Mutations in a nanobody designed against ribosomal protein bL25

The target was large ribosomal subunit protein bL25 from Pseudomonadota.

Target sequence: MLTINATVRKEQGKGASRRLRVANRFPAIVYGGNEEPIAIDLDHNEVINQEHKSEFYADFVNLVIDGKATKVKVKAVQRHEYKPKITHIDFLRA

Starting nanobody, numbered sequentially along the chain: QVQLVESGGGVVQPGRSLRLSCAASGFTYDRAIEGWYRQAPGKQRELVAYILTTEPLTRYADSVKGRFTISRDNSKNTMYLQMNSLKPEDTAVYYCARIELNEDLDEYWGQGTQVTVSS

Modelled complex:
Amino acid sequence: MLTINATVRKEQGKGASRRLRVANRFPAIVYGGNEEPIAIDLDHNEVINQEHKSEFYADFVNLVIDGKATKVKVKAVQRHEYKPKITHIDFLRA
Amino acid sequence: QVQLVESGGGVVQPGRSLRLSCAASGFTYDRAIEGWYRQAPGKQRELVAYILTTEPLTRYADSVKGRFTISRDNSKNTMYLQMNSLKPEDTAVYYCARIELNEDLDEYWGQGTQVTVSS
């Protein structure tokens, strides 16, 4: 089971997202289970390196959010139209 | 400009039902989480329920399970909260919210509708 580190987002919107992209990070959301949705951000290089592994889509992922592990499934991946970049991921709680 | 307009709030006796509506307009991106939150006086805003706009995934806070049902009519872009077996502790301002699942995670809120449950 692959492990991906994440940070809880404190700010939303275009300005906050532009700052993430400058830092080579992108937003994601965690939903499902009996808990509210959590907005997070991820390091793009970490995710791209793991995305090449078949386990990324076929298995659960250990999502470590500010040091706390949560078991999730990759539900959807949004990509840039022209660049090899991920722009957003949905994670579904196990 | 994205607008969310709540309606259906009111004053009812305990044990009665209300149906809230949230009409969403002005959005250009259709993948979203829409939800109901509530805030009682002096308390923090809390989640009530949410629904995905693109598939039948719904989730509820423990305090409302079995009594409240969230649904969405995609042809009208309107989300509903059916509130049955209302209790005084359900008294709050109810807000609808929309989080667009895009690279900005744009977040929109309605102005709220008052629900009062009292005998």

All structures and binding changes described here were computed predictions, not measurements.

1. The first design was R59→Q/L105→Y. Binder R59, in CDR2, lay against target G32 and G33, while L105, in CDR3, touched target P27, A39 and H88. Engineered into the starting nanobody, the pair tightened predicted binding, and this design became the reference for comparison. Q59 hydrogen-bonded to the target backbone at G33 and N34, and the neighboring Y60 backbone also engaged N34. Y105 formed hydrogen bonds to target D90 and the I89 backbone. Either site could have supplied the gain.

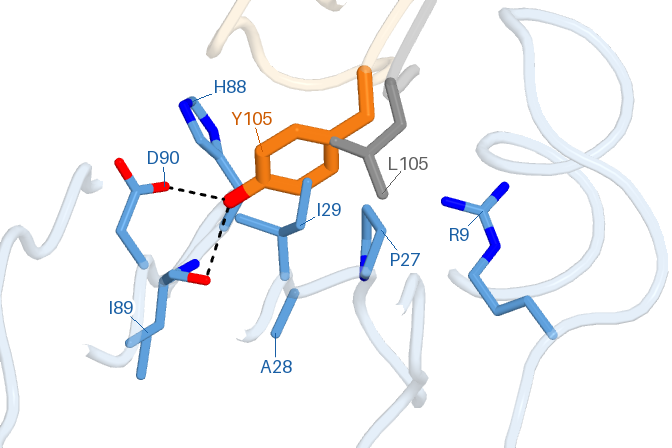
L105→Y near target P27, H88, I89 and D90, with the old side chain gray, the new one orange and target residues blue. Only one of the repeated predictions is pictured each time, with dashes for its possible hydrogen bonds; the text goes by what most predictions agree on, which may be fewer bonds.

2. E103→P/Y105→L replaced a CDR3 glutamate salt-bridged to target R21 and the tyrosine bonded to target D90. Introducing them brought essentially no shift in predicted binding, and the reference stood. P103 rested on target T87, and L105 on target Q12, I29, A39 and H88. The salt bridge and the tyrosine's hydrogen bonds thus appeared replaceable.

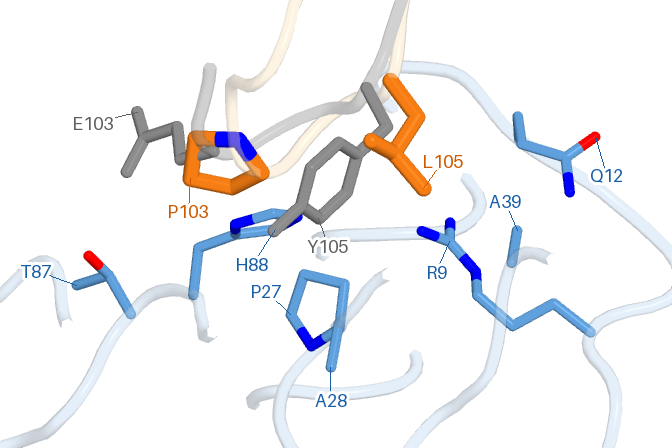
E103→P/Y105→L near target R9, Q12, T87 and H88.

3. R31→T/N102→Y altered a CDR1 arginine paired with target D90 and a CDR3 asparagine that grazed target H88. According to the prediction, the binder held the target about as well as before, and the reference was kept. T31 found no lasting partner, and Y102 remained peripheral. The D90 salt bridge seemed dispensable, although new CDR3 hydrogen bonds to target R9 and H88 may have compensated.

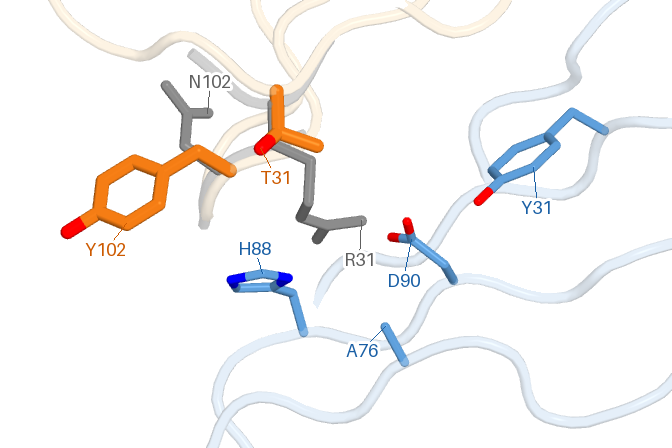
R31→T/N102→Y near target H88 and D90.

4. In Y50→F/L52→V/N102→L, the first two positions belonged to CDR2 and leaned on target Y31. Binder Y50 also hydrogen-bonded to the target backbone at G32 and E35, whereas N102 only brushed target H88. The prediction marked this as probably a far worse binder, and it was dropped. No reliable binding arrangement emerged, so new contacts could not be assigned. Loss of the tyrosine hydroxyl and shortening of the leucine were both plausible causes.

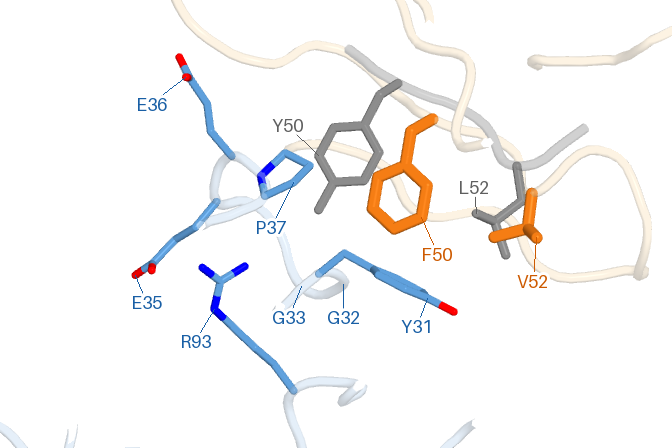
Y50→F/L52→V near target Y31, G32 and E35.

5. Y50→F/I99→V/L101→D removed the same hydroxyl and changed two CDR3 residues covering target I29; I99 also met target P37, and L101 target Y31. With these mutations, the binder was predicted to grip far worse than the reference, which remained. Its placement on the target was again uncertain. A carboxylate facing a nonpolar patch would be costly to strip of water, but that effect could not be separated from the others.

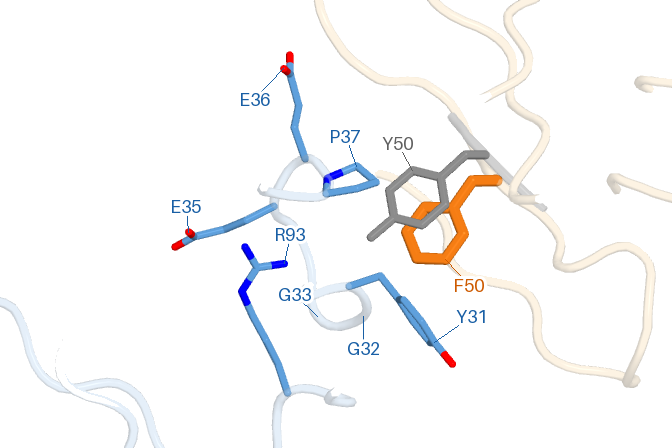
Y50→F near target Y31, G32, E35 and P37.

6. Q59→R/I99→M changed the glutamine bonded to the target's G33 and N34 backbone and the isoleucine seated on target I29 and P37. Predicted affinity went sharply down, and neither mutation was kept. R59 still touched target G32 and G33 but made no hydrogen bond there, binder Y60 lost its bond to target N34, and M99 made only glancing contacts. Poorer loop recognition and looser packing may both have contributed.

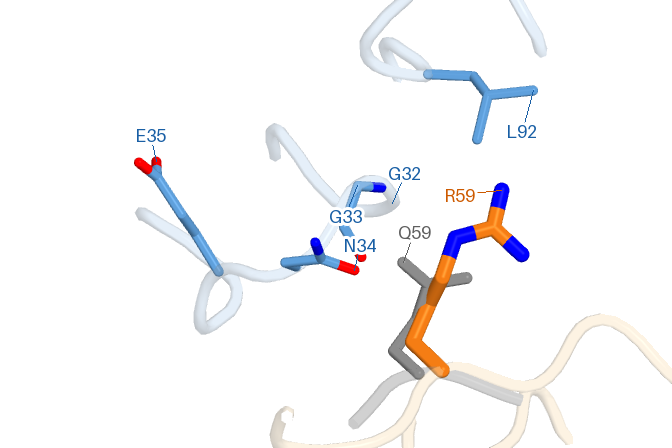
Q59→R near target G32, G33 and N34.

7. L57→V/N102→T exchanged a CDR2 leucine resting on target L92 and the asparagine at the edge of target H88. Built into the reference, the pair greatly loosened modelled binding and was discarded. V57 touched target Y31 instead of L92, T102 stayed marginal, and several CDR3 hydrogen bonds disappeared. Valine may have been too short to reach L92, though a β-branched threonine could also have disturbed CDR3.

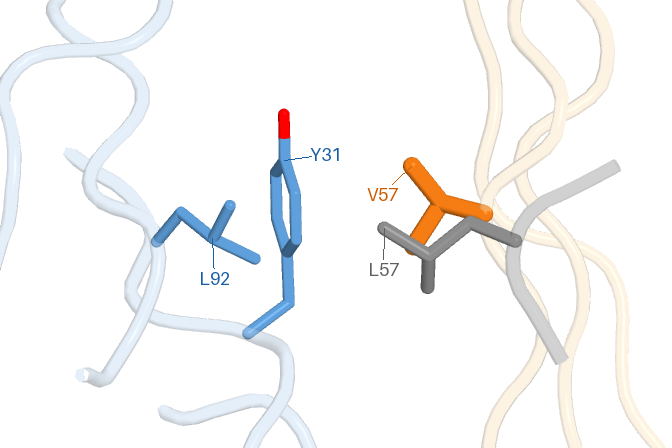
L57→V near target Y31 and L92.

8. R31→H/Y50→F/E103→Y replaced the binder's partners for target D90, the G32 and E35 backbone, and R21, respectively. The result was a decline in predicted binding, leaving the reference in place. H31 hydrogen-bonded to target Q78 and D90, and Y103 spread over a patch including target L20, R21, F26 and P27. F50 still met target Y31 and P37 but lacked the backbone hydrogen bonds, a loss that the added contacts perhaps could not repay.

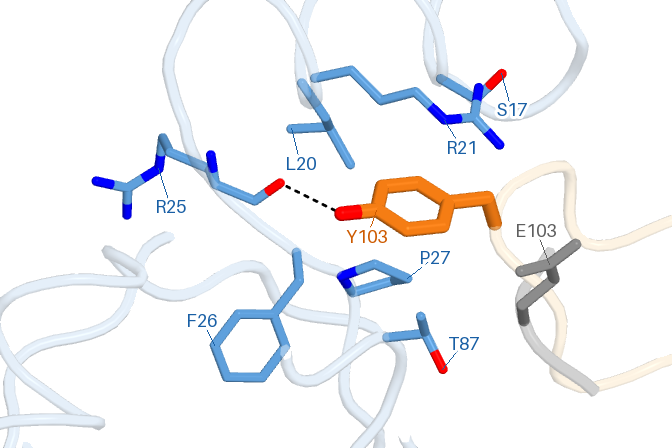
E103→Y near target L20, R21, F26 and P27.

9. E55→D/Q59→R shortened a CDR2 glutamate paired with target K75 and replaced the glutamine bonded to target G33 and N34. The prediction made this binder much worse at holding the target, and it was set aside. D55 preserved the salt bridge and R59 bonded to the target G33 backbone, but both position 59 and binder Y60 let go of target N34. The parallel with design 6 suggested that this loop contact mattered.

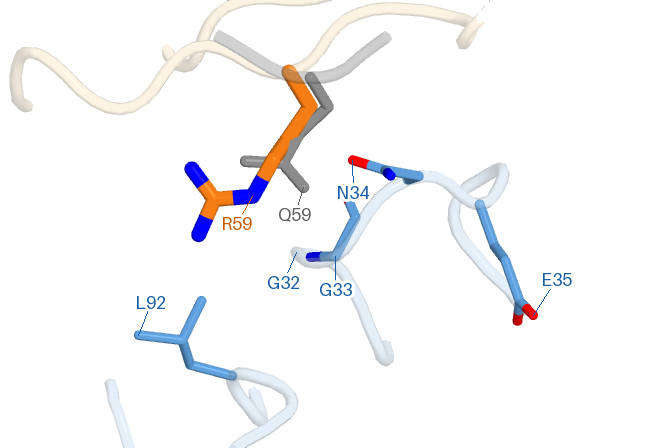
Q59→R near target G32, G33, N34 and E35.

10. L101→F/D106→L changed the leucine on target I29 and Y31 and a CDR3 aspartate that skimmed target G13 and K14. The computed verdict was a probably neutral change, so the reference stayed. F101 kept the leucine's partners and added packing against target H88 and D90, while L106 hardly engaged the target. The site apparently had room for an aromatic ring, with no evident benefit.

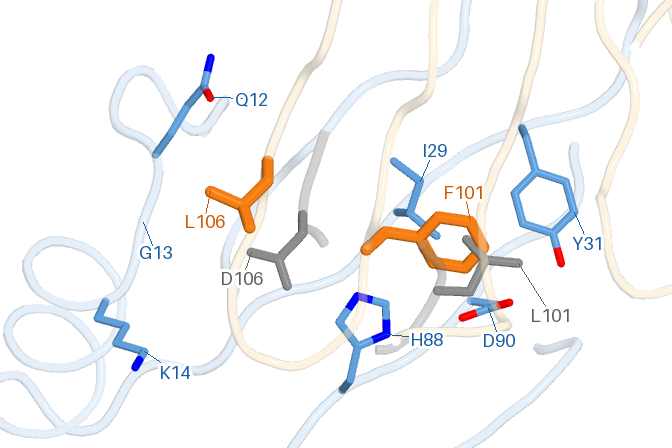
L101→F/D106→L near target G13, I29, Y31 and H88.

11. R31→W/Q59→Y/L101→E involved all three CDRs, at residues contacting target D90, the G32–N34 loop, and I29 and Y31, respectively. With this set, the binder's predicted grip was far weaker, and the design was abandoned. No dependable complex was obtained. As in design 5, an acid at position 101 may have been incompatible with the nonpolar surface, but either bulky aromatic could also have interfered.

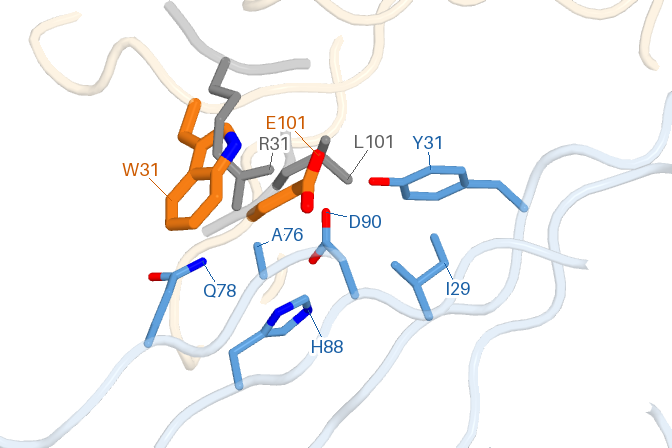
R31→W/L101→E near target I29, Y31, Q78 and D90.

12. E103→H/Y105→D replaced the glutamate paired with target R21 and the tyrosine lying across target P27, A28, I29 and H88. Predicted affinity stayed flat, and the reference was unchanged. H103 hydrogen-bonded to target T87, while D105 formed a salt bridge with target R9 and a hydrogen bond with target H88. Polar interactions seemed able to stand in for aromatic packing here.

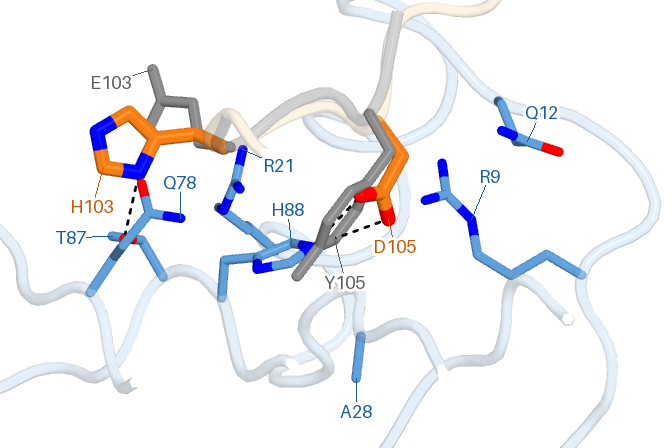
E103→H/Y105→D near target R9, R21, T87 and H88.

13. I99→L/E103→P/Y105→M altered CDR3 residues whose partners included target I29, R21 and H88, respectively. Placed in the reference, the mutations roughly preserved computed binding but were not adopted. L99 scarcely reached target I29, P103 sat on target T87, and M105 met target Q12, I29 and H88. All three positions appeared to allow some variation in shape.

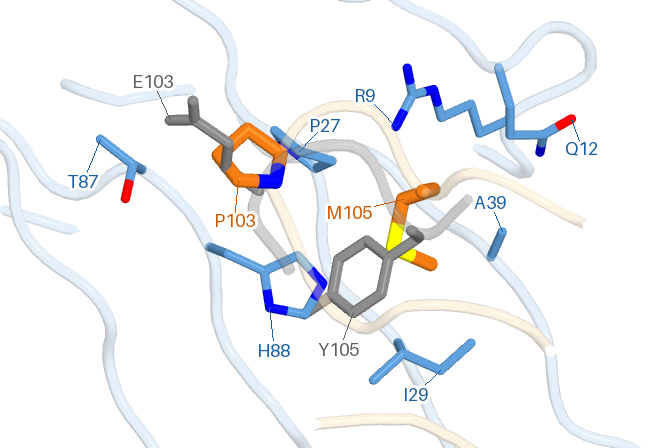
E103→P/Y105→M near target Q12, I29, T87 and H88.

14. Y50→W/I99→L changed the tyrosine bonded to the target's G32 and E35 backbone and the isoleucine on target I29 and P37. Introducing them gave a steep decline in predicted binding, and the reference held. W50 touched target Y31 and G32 without the tyrosine's hydrogen bonds, L99 made little contact, and binder Q59 and Y60 lost target N34. Since I99→L had been tolerated in design 13, the larger ring was the likelier cause.

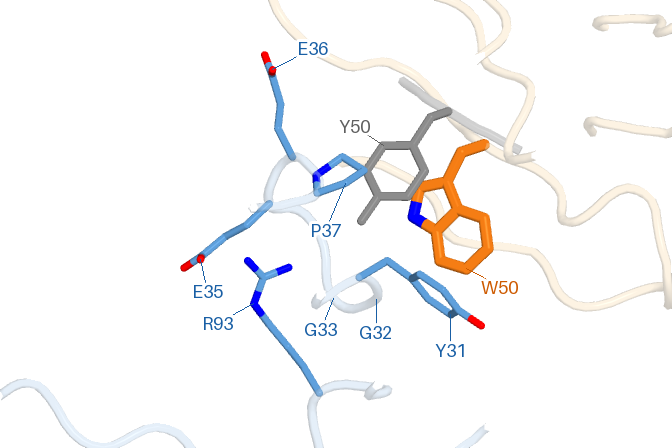
Y50→W near target Y31, G32, E35 and P37.

15. L57→F/Y105→L enlarged the leucine on target L92 and removed the tyrosine bonded to target I89 and D90. According to the prediction, the binder became better at holding the target, and it was taken as the new reference. F57 spanned target Y31, G32 and L92, while L105 lay against target R9, P27, A39 and H88. The ring plausibly bridged surfaces that leucine or valine at position 57 had reached only singly, although it was not tested alone.

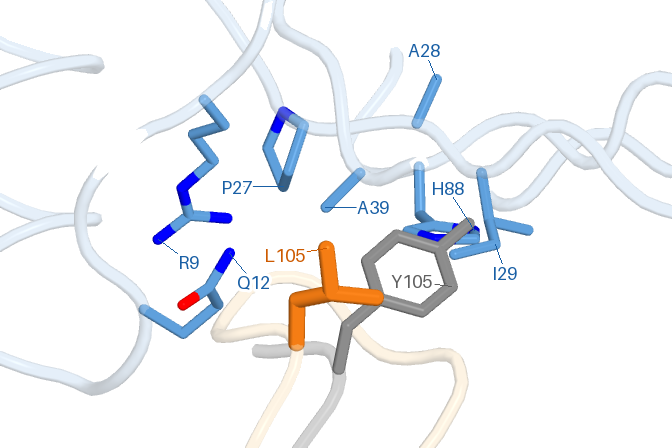
Y105→L near target R9, P27, A39 and H88.

16. Y29→F/Q59→R/E107→R replaced a CDR1 tyrosine hydrogen-bonded to target Q78, the glutamine on the target's G32–N34 loop, and a CDR3 glutamate lightly touching target Q12. The model indicated a probably much poorer binder, which was not pursued. F29 had no steady partner, R59 merely grazed target G33, and R107 paired with target E36. The nanobody shifted, and its Y50 lost both the packing on target Y31 and the hydrogen bond to target G32. Disruption of CDR2 likely outweighed the new salt bridge.

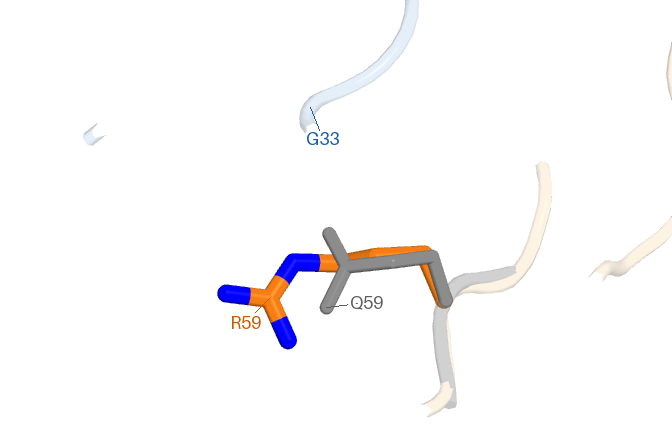
Q59→R near target G33, with the old binder laid onto the new pose.

17. E103→L/D104→N/L105→F changed consecutive CDR3 residues. E103 touched target T87, D104 formed a salt bridge with target R21, and L105 lay among target R9, P27, A39 and H88. With these mutations, the binder was expected to grip less well, so the reference was retained. L103 and F105 both broadened their packing, and N104 kept the backbone bond to target G13 but lost the salt bridge. Removing two acids beside a basic helix may have cost more than the packing returned.

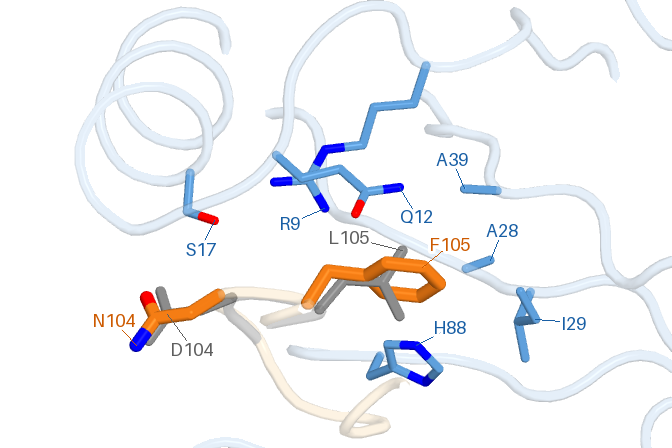
D104→N/L105→F near target R9, S17, I29 and H88.

18. Y29→S/L105→E/E107→S exchanged the tyrosine bonded to target Q78, the leucine beside target R9 and H88, and the glutamate near target Q12. Predicted affinity went up, and this design became the reference. Neither serine made a persistent contact. E105 formed a salt bridge with target R9, hydrogen bonds with target Q12 and H88, and a backbone bond with target G13. This network offered a plausible explanation, with glutamate perhaps reaching further than the aspartate of design 12, but the serines' share was unresolved.

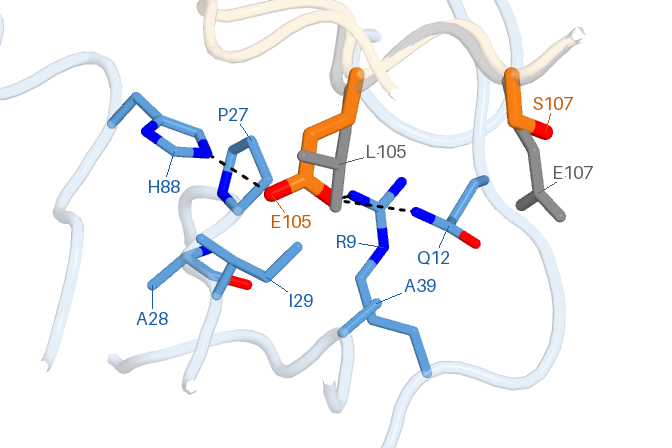
L105→E/E107→S near target R9, Q12 and H88.

19. Q59→N/L101→Y shortened the glutamine bonded to target G33 and N34 and enlarged the leucine on target I29 and H88. Engineered into the reference, the pair greatly weakened predicted binding and was rejected. N59 kept the bond to target N34 but not G33, binder Y60 lost its own bond to N34, and Y101 touched target I29, H88 and D90. Because phenylalanine had been tolerated at position 101, the shorter amide or the added hydroxyl seemed more suspect than ring size.

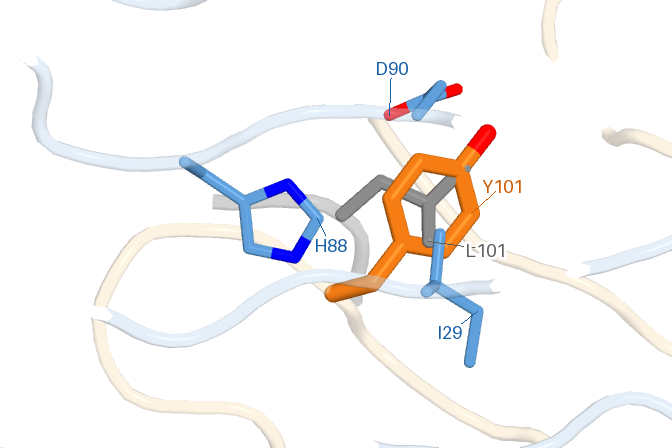
L101→Y near target I29, H88 and D90.

The best design overall was design 18, which carried Y29→S/L57→F/R59→Q/L105→E/E107→S relative to the start. Its interface was confidently modelled, and it was predicted to bind far better than the starting nanobody.

Final sequence: QVQLVESGGGVVQPGRSLRLSCAASGFTSDRAIEGWYRQAPGKQRELVAYILTTEPFTQYADSVKGRFTISRDNSKNTMYLQMNSLKPEDTAVYYCARIELNEDEDSYWGQGTQVTVSS

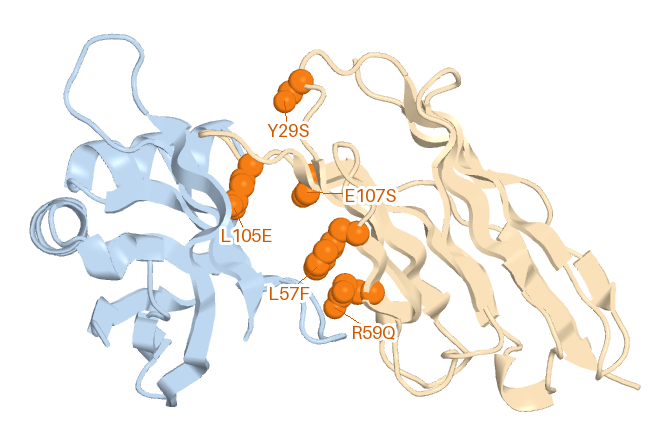
The final complex, with the target pale blue, the binder pale orange and side chains that differ from the start as orange spheres.

The predictions favored a CDR2 closely fitted to target Y31 and the loop following it. That meant tyrosine at binder position 50 and glutamine at 59, both hydrogen-bonding to the loop backbone, and phenylalanine at 57 reaching from target Y31 to L92. In CDR3, they favored a nonpolar residue at 101 over target I29, aspartate at 104 facing target R21, and glutamate at 105 facing target R9, although positions 103 and 105 accepted varied chemistry. Since mutations always came in groups, these preferences remained inferences.

Every design that replaced binder Y50 or Q59 was predicted to bind worse, even with close chemical relatives. The predictions also argued against combinations that placed an acid at 101, shortened residue 57, or neutralized both 103 and 104. Extra contacts elsewhere did not rescue designs that gave up hydrogen bonds to the target's G32–E35 backbone.